The target is protease synthase and sporulation negative regulatory protein pai 1, from Bacillota.

Target sequence: MEKIEIKKMTVSDAELLQTISIETYRDTFGAYNSEELMRIYLDEAYEINKLMKELQNEQSEFYWAMVDGEIAGYLKLNVDQAQSEKMGDHFLEIERIYVRSAFKANGIGSTLMALAIQRAQEQQKEAIWLGVWEHNHPALRFYKKHGFSHHSEHIFYMGDDAQTDYIFVKKINGGEMNE

Starting nanobody binder, numbered sequentially rather than by an antibody scheme: QVQLQESGGGLVQAGGSLRLSCAASGNTHLIAITGWYRQAPGKERELVASIRGDGKINYADSVKGRFTISRDNAKNTVYLQMNSLKPEDTAVYYCAAQVPFPHGGHRPPHFEQTYWGQGTQVTVSS

In silico complex, binder last:
């Protein structure tokens, strides 16, 4: 149908990024979390000045996926000190890869993943990593389809309630034939 | 930036009651979970009770049925009502507030940044 176009964001996208980020995050996690806790988290995690600083960080890259002039999804990539966890300078992080619900099943996720892989190759990174909740089964299937596998786990607590997140890794430059 | 001030500790006879208060100030809108912890001499700090912003409450097994956590949002204060106190409840009681700690990826909300009060002594005599 219509082509998927990629556009790199600038700091002028900050308000639109905030809106789309909150929308896609709520679509993903809203059913598993109370509105009150979701609101507290999102107000801090996607605070506008924080997003503006992130958009200006040269070690982070933000991209829109566009269809017919509409935003269909977005991608946030980090390297070096911009990574959300200490994985080292041979990694590229996919921090955020989200598709708006109206545009799912249109190849947006695969297009954004291909962009992430391309950017890792262009920067001569050896691997890509991401965090994913153990119960996000659609995301787990998607990452495994794209050659990611389980690397490690993090346990996080909400009071005494334990949460388990996986770190998934895809090797790019490891000397193996890739599939 | 959240500050927590505990009060209400003291000396009480076994079988008695105390009510601890934890008054929060600063960026209190960020508080997602408030908890009471305790630490007896020579022991590790342990969670006693917690209350989430959505009202969910959890208790340690050792205090279920004896302690009640509650919140007054107008005063930004969380309470721990401690009934049927036992000598083994003797400890310094700490209030803790958990606020957002954003992580990347397809992960649910995390609230790992913790602010602590200075503690209040509870001593239960036999």
């Amino acid at each position: 149908m219509e082509k998927i176009e990629i556009k790199k964001m600038t700091v002028s996208d900050a308000e639109l990024l905030q809106t789309i980020s909150i929308e896609t995050y709520r679509d993903t996690f809203g059913a598993y979390n109370s509105e009150e806790l979701m609101r507290i988290y999102l107000d801090e995690a996607y605070e506008i000045n924080k997003l503006m600083k992130e958009l200006q960080n040269e070690q982070s890259e933000f991209y829109w996926a566009m269809v017919d002039g509409e935003i269909a999804g977005y991608l946030k990539l980090n390297v070096d000190q911009a990574q959300s966890e200490k994985m080292g300078d041979h990694f590229l992080e996919i921090e955020r890869i989200y598709v708006r619900s109206a545009f799912k099943a249109n190849g947006i996720g695969s297009t954004l993943m291909a962009l992430a892989i391309q950017r890792a190759q262009e920067q001569q990174k050896e691997a890509i990593w991401l965090g994913v909740w153990e119960h996000n089964h659609p995301a787990l299937r998607f990452y495994k389809k794209h050659g990611f596998s389980h690397h490690s786990e993090h346990i996080f607590y909400m009071g005494d309630d334990a949460q388990t997140d996986y770190i998934f890794v895809k090797k790019i430059n490891g000397g193996e034939m890739n599939e | 930036q959240v500050q927590l001030q505990e009060s209400g500790g003291g000396l009480v006879q076994a079988g008695g009651s105390l009510r601890l208060s934890c008054a929060a100030s600063g960026n209190t809108h960020l508080i997602a979970i408030t908890g009471w912890y305790r630490q007896a001499p020579g022991k590790e700090r342990e969670l006693v009770a917690s209350i989430r912003g959505d009202g969910k409450i959890n208790y340690a097994d050792s205090v279920k049925g004896r302690f009640t956590i509650s919140r007054d949002n107008a005063k930004n204060t969380v309470y721990l009502q401690m009934n049927s106190l036992k000598p083994e409840d003797t400890a310094v009681y700490y209030c803790a507030a958990q606020v957002p700690f954003p992580h990347g990826g397809h992960r649910p909300p995390h609230f790992e940044q913790t602010y602590w009060g200075q503690g209040t002594q509870v001593t239960v005599s036999s």

Every structure and binding outcome described here is a computational prediction, not a measurement.

The first variant carries Asn58Ile and Glu112Lys. In the starting binder, Asn58 of CDR2 hydrogen-bonds to target Asp160, and Glu112 of CDR3 rests on target Phe156. The pair is computed to be strongly unfavorable, and the starting design remains the incumbent. No reliable complex emerges. Isoleucine cannot supply the side-chain hydrogen bond, although the charge reversal could also be responsible.

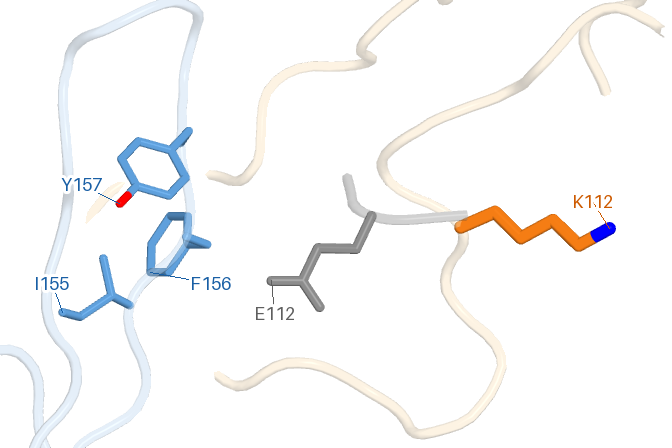
Glu112Lys beside target Ile155, Phe156 and Tyr157, with the old side chain gray, the new one orange and target residues blue. Throughout, dashed lines are the polar contacts of just the one model drawn; the text follows the consensus of the predictions, so the two can differ.

Phe101Val and His110Arg both lie in CDR3. Phe101 only grazes target Tyr41, while His110 packs against target Phe156 and hydrogen-bonds to Asp165. This variant is computed to be favorable and becomes the incumbent. Val101 stays peripheral. Arg110 keeps the Phe156 contact, reaches target Gln163 and takes over the salt bridge to Asp165 from binder Arg107. Its long, charged side chain plausibly suits an aromatic ring beside an acid, though neither mutation is tested alone.

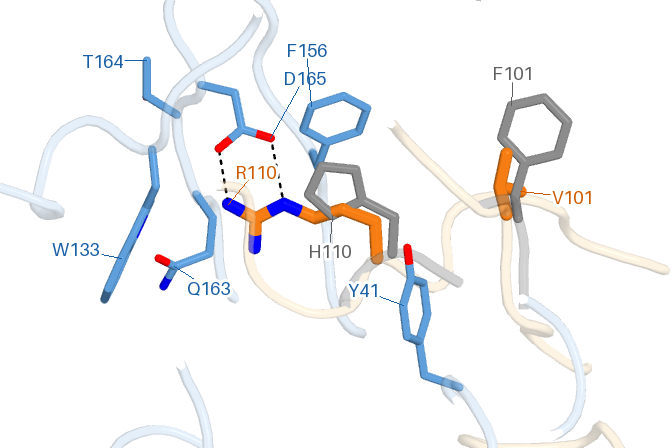
His110Arg and Phe101Val with target Tyr41, Phe156, Gln163 and Asp165.

Leu30Phe in CDR1 is combined with Pro100Tyr, Val101Ile and His106Arg. Leu30 touches target Glu44, Pro100 lies against target Ile40, Tyr41 and Glu44, and Val101 makes little contact. His106 packs on target Ile97, Tyr98 and Ala139 and hydrogen-bonds to Tyr143 and nearby backbone. The set is computed to be highly unfavorable, and the binder has no dependable placement. Larger side chains may overfill the sites at 100 and 106.

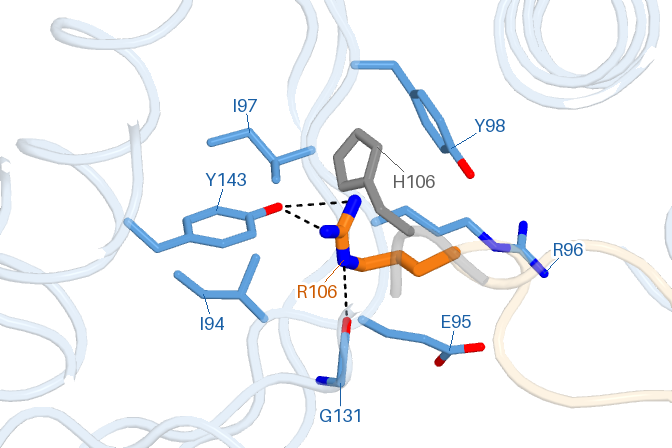
His106Arg with target Glu95, Ile97, Tyr98 and Tyr143.

Another variant introduces Gly104Leu, Arg107His, Arg110Lys and Glu112Asp. Gly104 skims target Glu95 and Gly131, and Arg107 forms a salt bridge with target Glu85. Arg110 pairs with target Asp165 and, like Glu112, touches Phe156. Together the mutations are computed to be strongly unfavorable. Lys110 retains its salt bridge, but His107 loses the one to Glu85, and binder Gly105 loses its backbone bond to Glu95. A side chain at 104 may distort the loop tip.

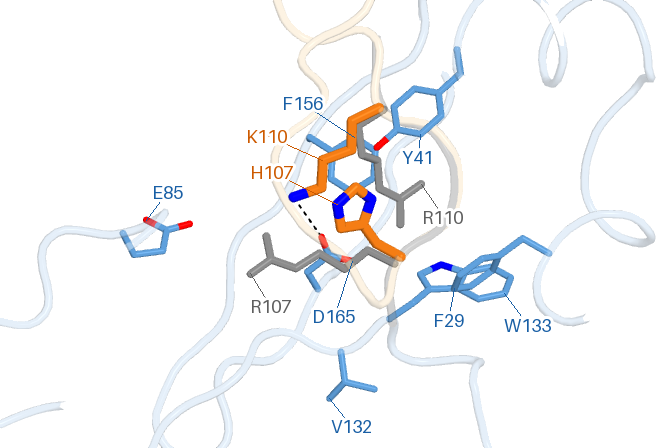
Arg107His and Arg110Lys with target Glu85, Trp133, Phe156 and Asp165.

Ile33Trp, Asp54Asn, Gly104Tyr and Pro109Gly span all three CDRs. Ile33 contacts target Met158, Asp54 hydrogen-bonds to target Ser34, and Gly104 has little contact. Pro109 nestles among target Tyr25, Asn33, Met38 and Tyr41. The combination is computed to be very unfavorable and yields no trustworthy complex. Glycine at 109 would give up both packing and rigidity, and the new aromatic rings may not fit.

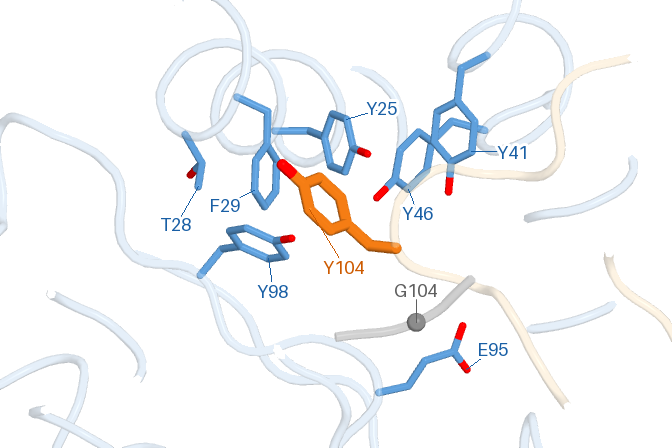
Gly104Tyr, superposed on the incumbent's pose, with target Tyr25, Tyr41, Tyr46 and Glu95.

Gly53Asp accompanies Gly105Tyr, Arg110His and Glu112Ser. Gly53, in CDR2, sits near target Glu36 and Leu37, and the Gly105 backbone hydrogen-bonds to target Glu95 and Tyr98. Arg110 and Glu112 share target Phe156, with Arg110 also bridging to Asp165. The result is computed to be strongly unfavorable, with the binding mode left uncertain. Tyrosine may obstruct the close backbone approach at 105, and Asp53 would bring like charge toward Glu36.

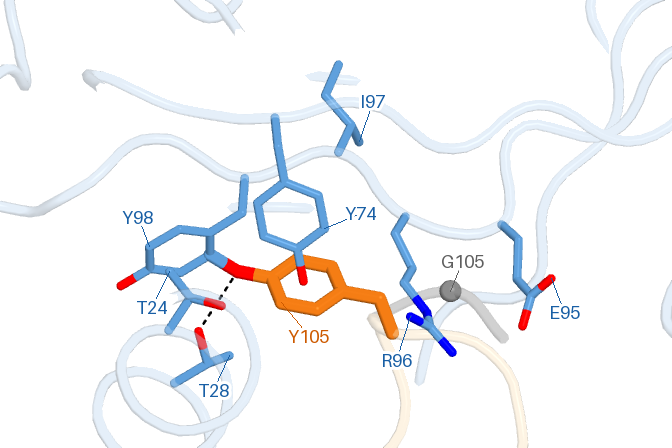
Gly105Tyr with target Glu95, Arg96, Ile97 and Tyr98.

Pro100Arg, Gly104Pro, Pro109Tyr and Phe111Leu are confined to CDR3. They replace both prolines that touch target Tyr41, the lightly contacting glycine, and a phenylalanine lying on target Leu37, Ile40, Tyr41 and Met158. This remodeling is computed to be highly unfavorable, and no convincing complex forms. Removing prolines and adding one elsewhere probably changes the shapes available to the loop.

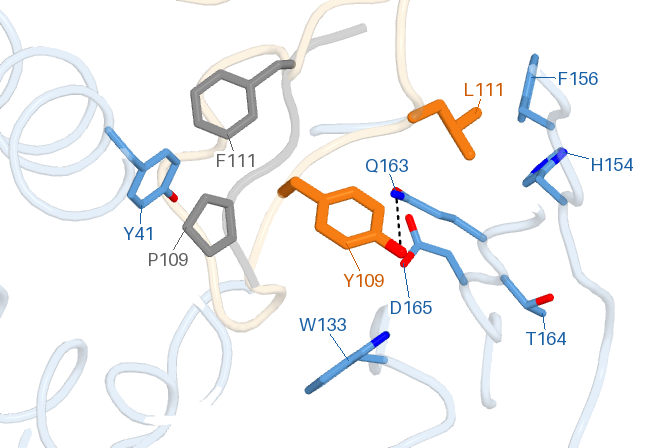
Pro109Tyr and Phe111Leu with target Tyr41, Trp133, Phe156 and Asp165.

Leu30Gln and Gly105Phe alter the residue touching target Glu44 and the glycine bonded to target Glu95 and Tyr98. They are computed to be strongly unfavorable, again without a reliable pose. The resemblance to the Gly105Tyr variant suggests little room for a ring at 105, although Gln30 may contribute.

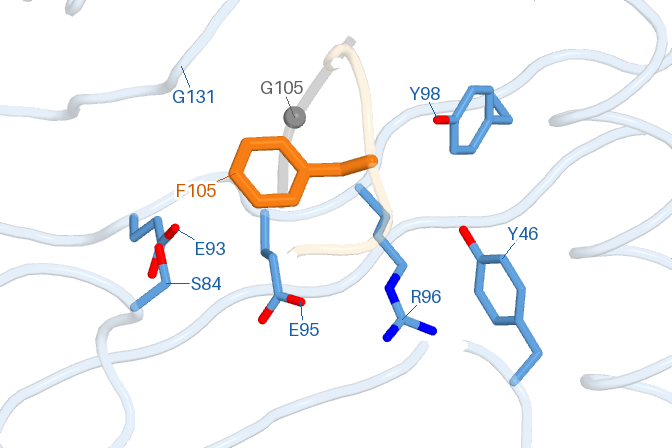
Gly105Phe with target Glu95, Arg96, Tyr98 and Gly131.

Gly53Val is paired with His106Asn. Gly53 scarcely reaches target Glu36 and Leu37, whereas His106 is extensively engaged around target Ile97, Tyr98 and Tyr143. The pair is computed to be favorable, and both mutations enter the incumbent. Val53 packs against target Glu36, Leu37 and Ile40, and binder Asp54 also gains contact with Glu36. Asn106 keeps the Tyr143 hydrogen bond but sheds the histidine's other contacts. Valine filling space against the helix is a plausible source of the gain, though its effect is not isolated.

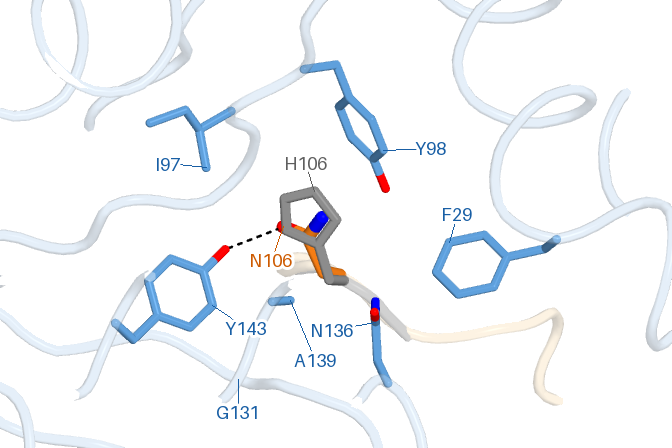
His106Asn with target Ile97, Tyr98, Ala139 and Tyr143.

His103Asp, Arg107Asn, Pro108Asn and Thr114Pro are introduced together. The His103 backbone bonds to target Tyr41, Arg107 bridges to target Glu85, and Pro108 packs on target Phe29 and Trp133. Thr114 has no persistent contact. Computed to be favorable, this variant becomes the incumbent. Asp103 hydrogen-bonds to target Tyr41 and, through its backbone, Arg96. Asn107 trades the salt bridge for a bond to the target Val132 backbone. Asn108 retains the aromatic packing and adds bonds to target Asn33 and Gln163, while Pro114 stays off the interface. Short polar side chains appear well matched to the hydrogen-bonding groups here.

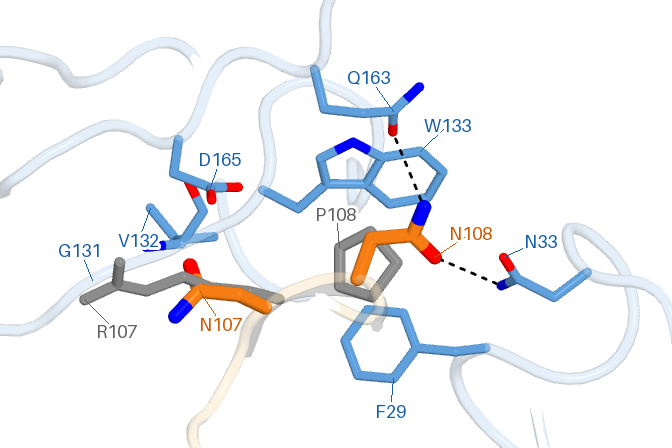
Arg107Asn and Pro108Asn with target Phe29, Asn33, Val132, Trp133 and Gln163.

Pro100Leu, Asn106Ile, Asn107Arg and Asn108Tyr follow. Pro100 lies on target Ile40, Tyr41 and Glu44, and the asparagines hydrogen-bond to target Ile97 and Tyr143 (106), Val132 (107), and Asn33 and Gln163 (108). The substitutions are computed to be strongly unfavorable. Leu100 shifts toward target Leu37, Arg107 forms salt bridges with target Glu85 and Asp165, and Tyr108 packs broadly. However, the bonds to Ile97, Tyr143, Val132 and Gln163 disappear, as does that from binder Asp54 to target Ser34. Added bulk seems a poor exchange for well-placed hydrogen bonds.

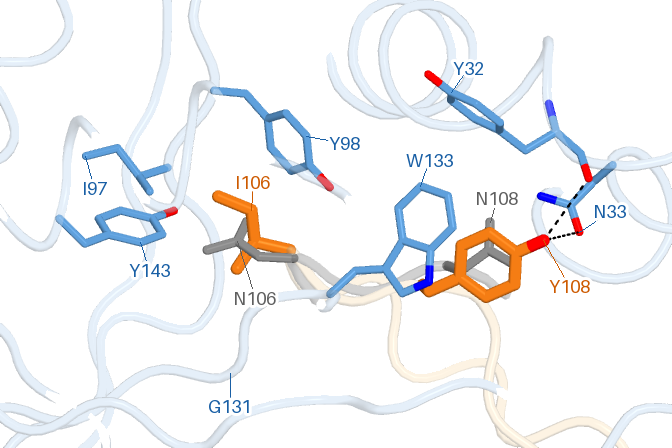
Asn106Ile and Asn108Tyr with target Tyr32, Asn33, Ile97, Trp133 and Tyr143.

Leu30Phe and Pro100Tyr recur, now with Val101Tyr and Asn108Glu. Leu30 and Pro100 share target Glu44, Val101 brushes target Tyr41, and Asn108 bonds to target Asn33 and Gln163. This set is computed to be very unfavorable and gives no dependable structure. The new rings may crowd the helix, and glutamate lacks the asparagine's donor group.

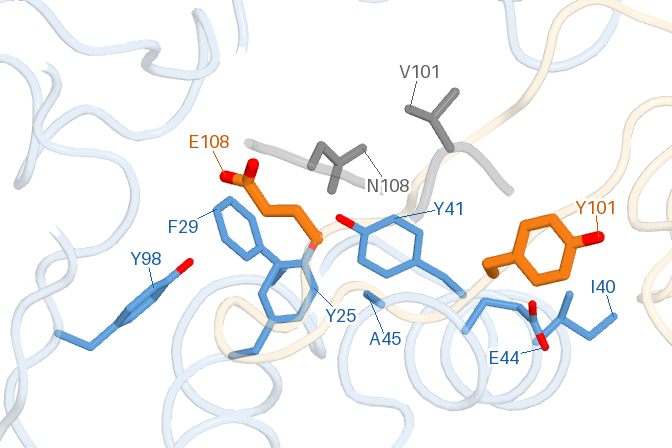
Asn108Glu and Val101Tyr, superposed on the incumbent's pose, with target Phe29, Ile40, Tyr41 and Glu44.

Arg52Asp is combined with the reversion Asn108Pro. Arg52 now only skims target Ser34, Leu37 and Met158, while Asn108 both packs and hydrogen-bonds. The change is computed to be unfavorable, though less severely. Pro108 packs on target Phe29, Trp133 and Phe156 but cannot keep the bonds to Asn33 and Gln163. Asp52 hardly touches the target, and binder Ile33 and Asp54 lose some packing. Either mutation could account for the decline.

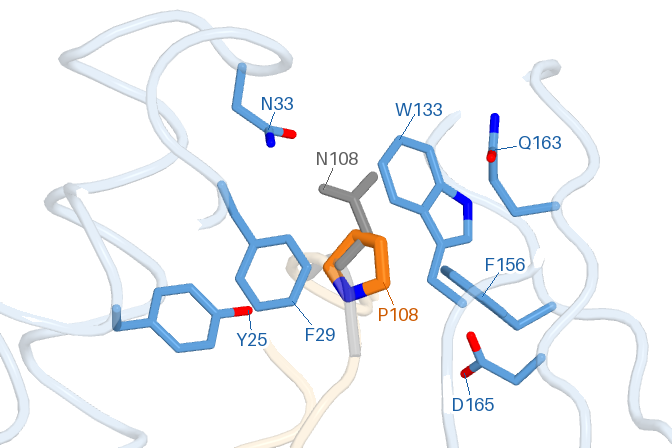
Asn108Pro with target Phe29, Asn33, Trp133, Phe156 and Gln163.

Arg52Ala and Phe111Leu shorten the marginally engaged arginine and the residue resting on target Leu37 and Met158. The outcome is computed to be strongly unfavorable, with no credible complex. Leucine may underfill this hydrophobic patch, or Arg52 may matter in a way its contacts do not show.

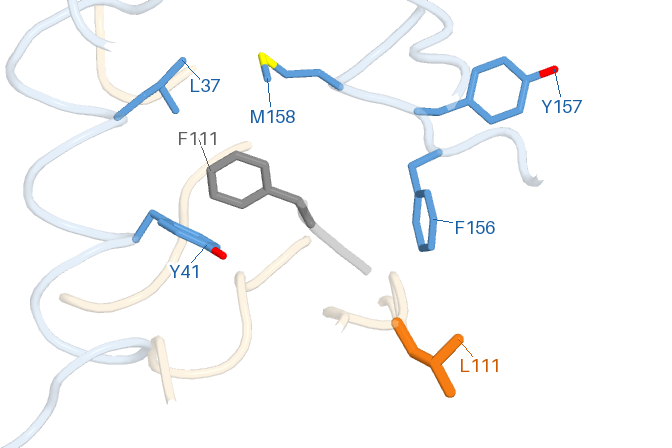
Phe111Leu, superposed on the incumbent's pose, with target Leu37, Tyr41, Phe156 and Met158.

Gly105Met and Asn108Ile affect the backbone bond to target Tyr98 and the side-chain bonds to target Asn33 and Gln163. They are computed to be highly unfavorable. Met105 loses its bond and merely grazes target Ser84, Glu93 and Glu95, and binder Asp103 lets go of target Arg96. Ile108 preserves only the aromatic packing. Displacement of the loop tip and lost polar contacts probably both contribute.

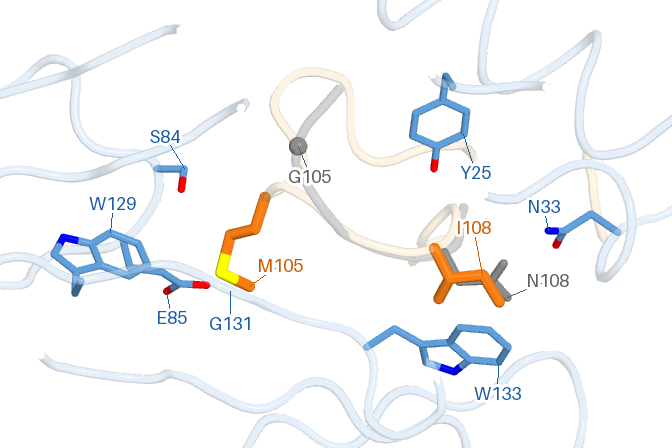
Asn108Ile and Gly105Met with target Asn33, Ser84, Gly131 and Trp133.

Ser50Gly and Pro109Gln replace a CDR2 serine that barely reaches target Gly159 and the proline seated among target Tyr25, Asn33, Met38 and Tyr41. This pair is computed to be strongly unfavorable, and the binder cannot be placed reliably. As with glycine and tyrosine at 109, loss of the compact, rigid ring is a likely cause.

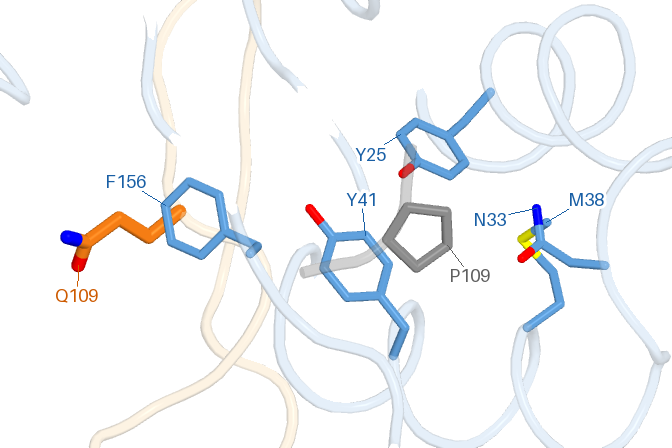
Pro109Gln, superposed on the incumbent's pose, with target Tyr25, Asn33, Met38 and Tyr41.

Ile33His and Gln98Tyr act on the same patch. Ile33 packs on target Met158 and Gly159, and Gln98 of CDR3 hydrogen-bonds to the backbone of target Tyr157 and Gly159. The variant is computed to be very unfavorable and lacks a well-defined complex. Tyrosine is unlikely to reproduce the amide's bonding geometry, and histidine may suit the methionine less well.

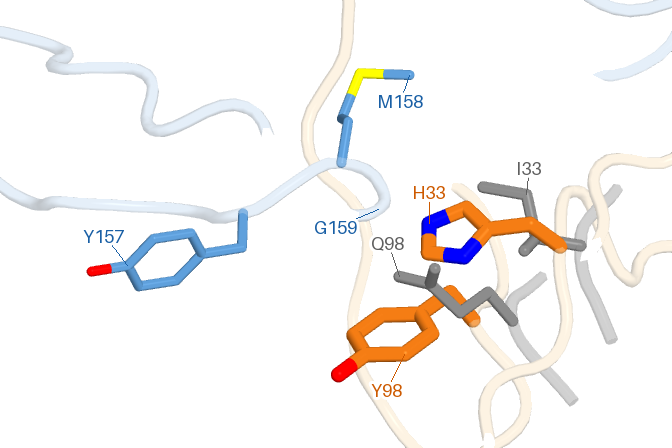
Ile33His and Gln98Tyr with target Tyr157, Met158 and Gly159.

The best design is therefore the incumbent carrying Gly53Val, Phe101Val, His103Asp, His106Asn, Arg107Asn, Pro108Asn, His110Arg and Thr114Pro. It is computed to be much more favorable than the start, and its interface is predicted with confidence.

Final sequence: QVQLQESGGGLVQAGGSLRLSCAASGNTHLIAITGWYRQAPGKERELVASIRVDGKINYADSVKGRFTISRDNAKNTVYLQMNSLKPEDTAVYYCAAQVPVPDGGNNNPRFEQPYWGQGTQVTVSS

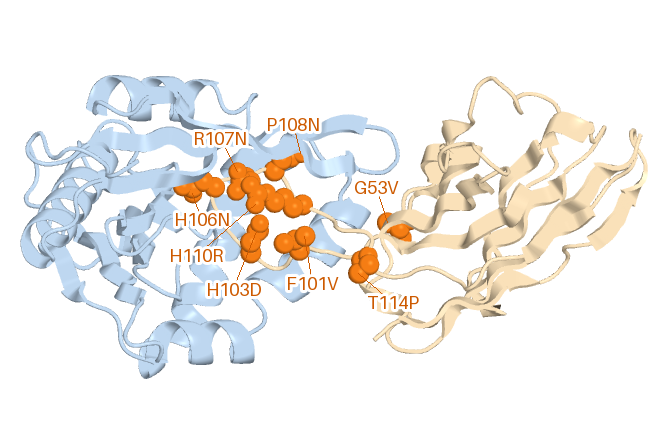
The whole final complex, with the target pale blue, the binder pale orange and side chains that differ from the start as orange spheres.

Because mutations always come in groups, preferences at single positions are inferences. The predictions favor an interface carried mainly by CDR3, with a glycine tip at 104 and 105 whose backbone bonds to target Tyr41, Tyr46, Arg96 and Tyr98. Short polar residues flank it: Asp103 toward target Tyr41, Asn106 toward Ile97 and Tyr143, Asn107 toward Val132, and Asn108 toward Asn33 and Gln163. Binder Pro100 and Pro109 supply compact packing around target Tyr41, Phe111 covers target Leu37 and Met158, and Arg110 pairs with target Asp165. Around the edges, the predictions favor aliphatic side chains at binder 30, 33 and 53, and hydrogen bonds from binder Asp54, Asn58 and Gln98 to target Ser34, Asp160 and the Tyr157 and Gly159 backbone, respectively. They disfavor replacing the tip glycines or the prolines at 100 and 109, shrinking Phe111, and exchanging the asparagines at 106 and 108 for bulky or nonpolar residues.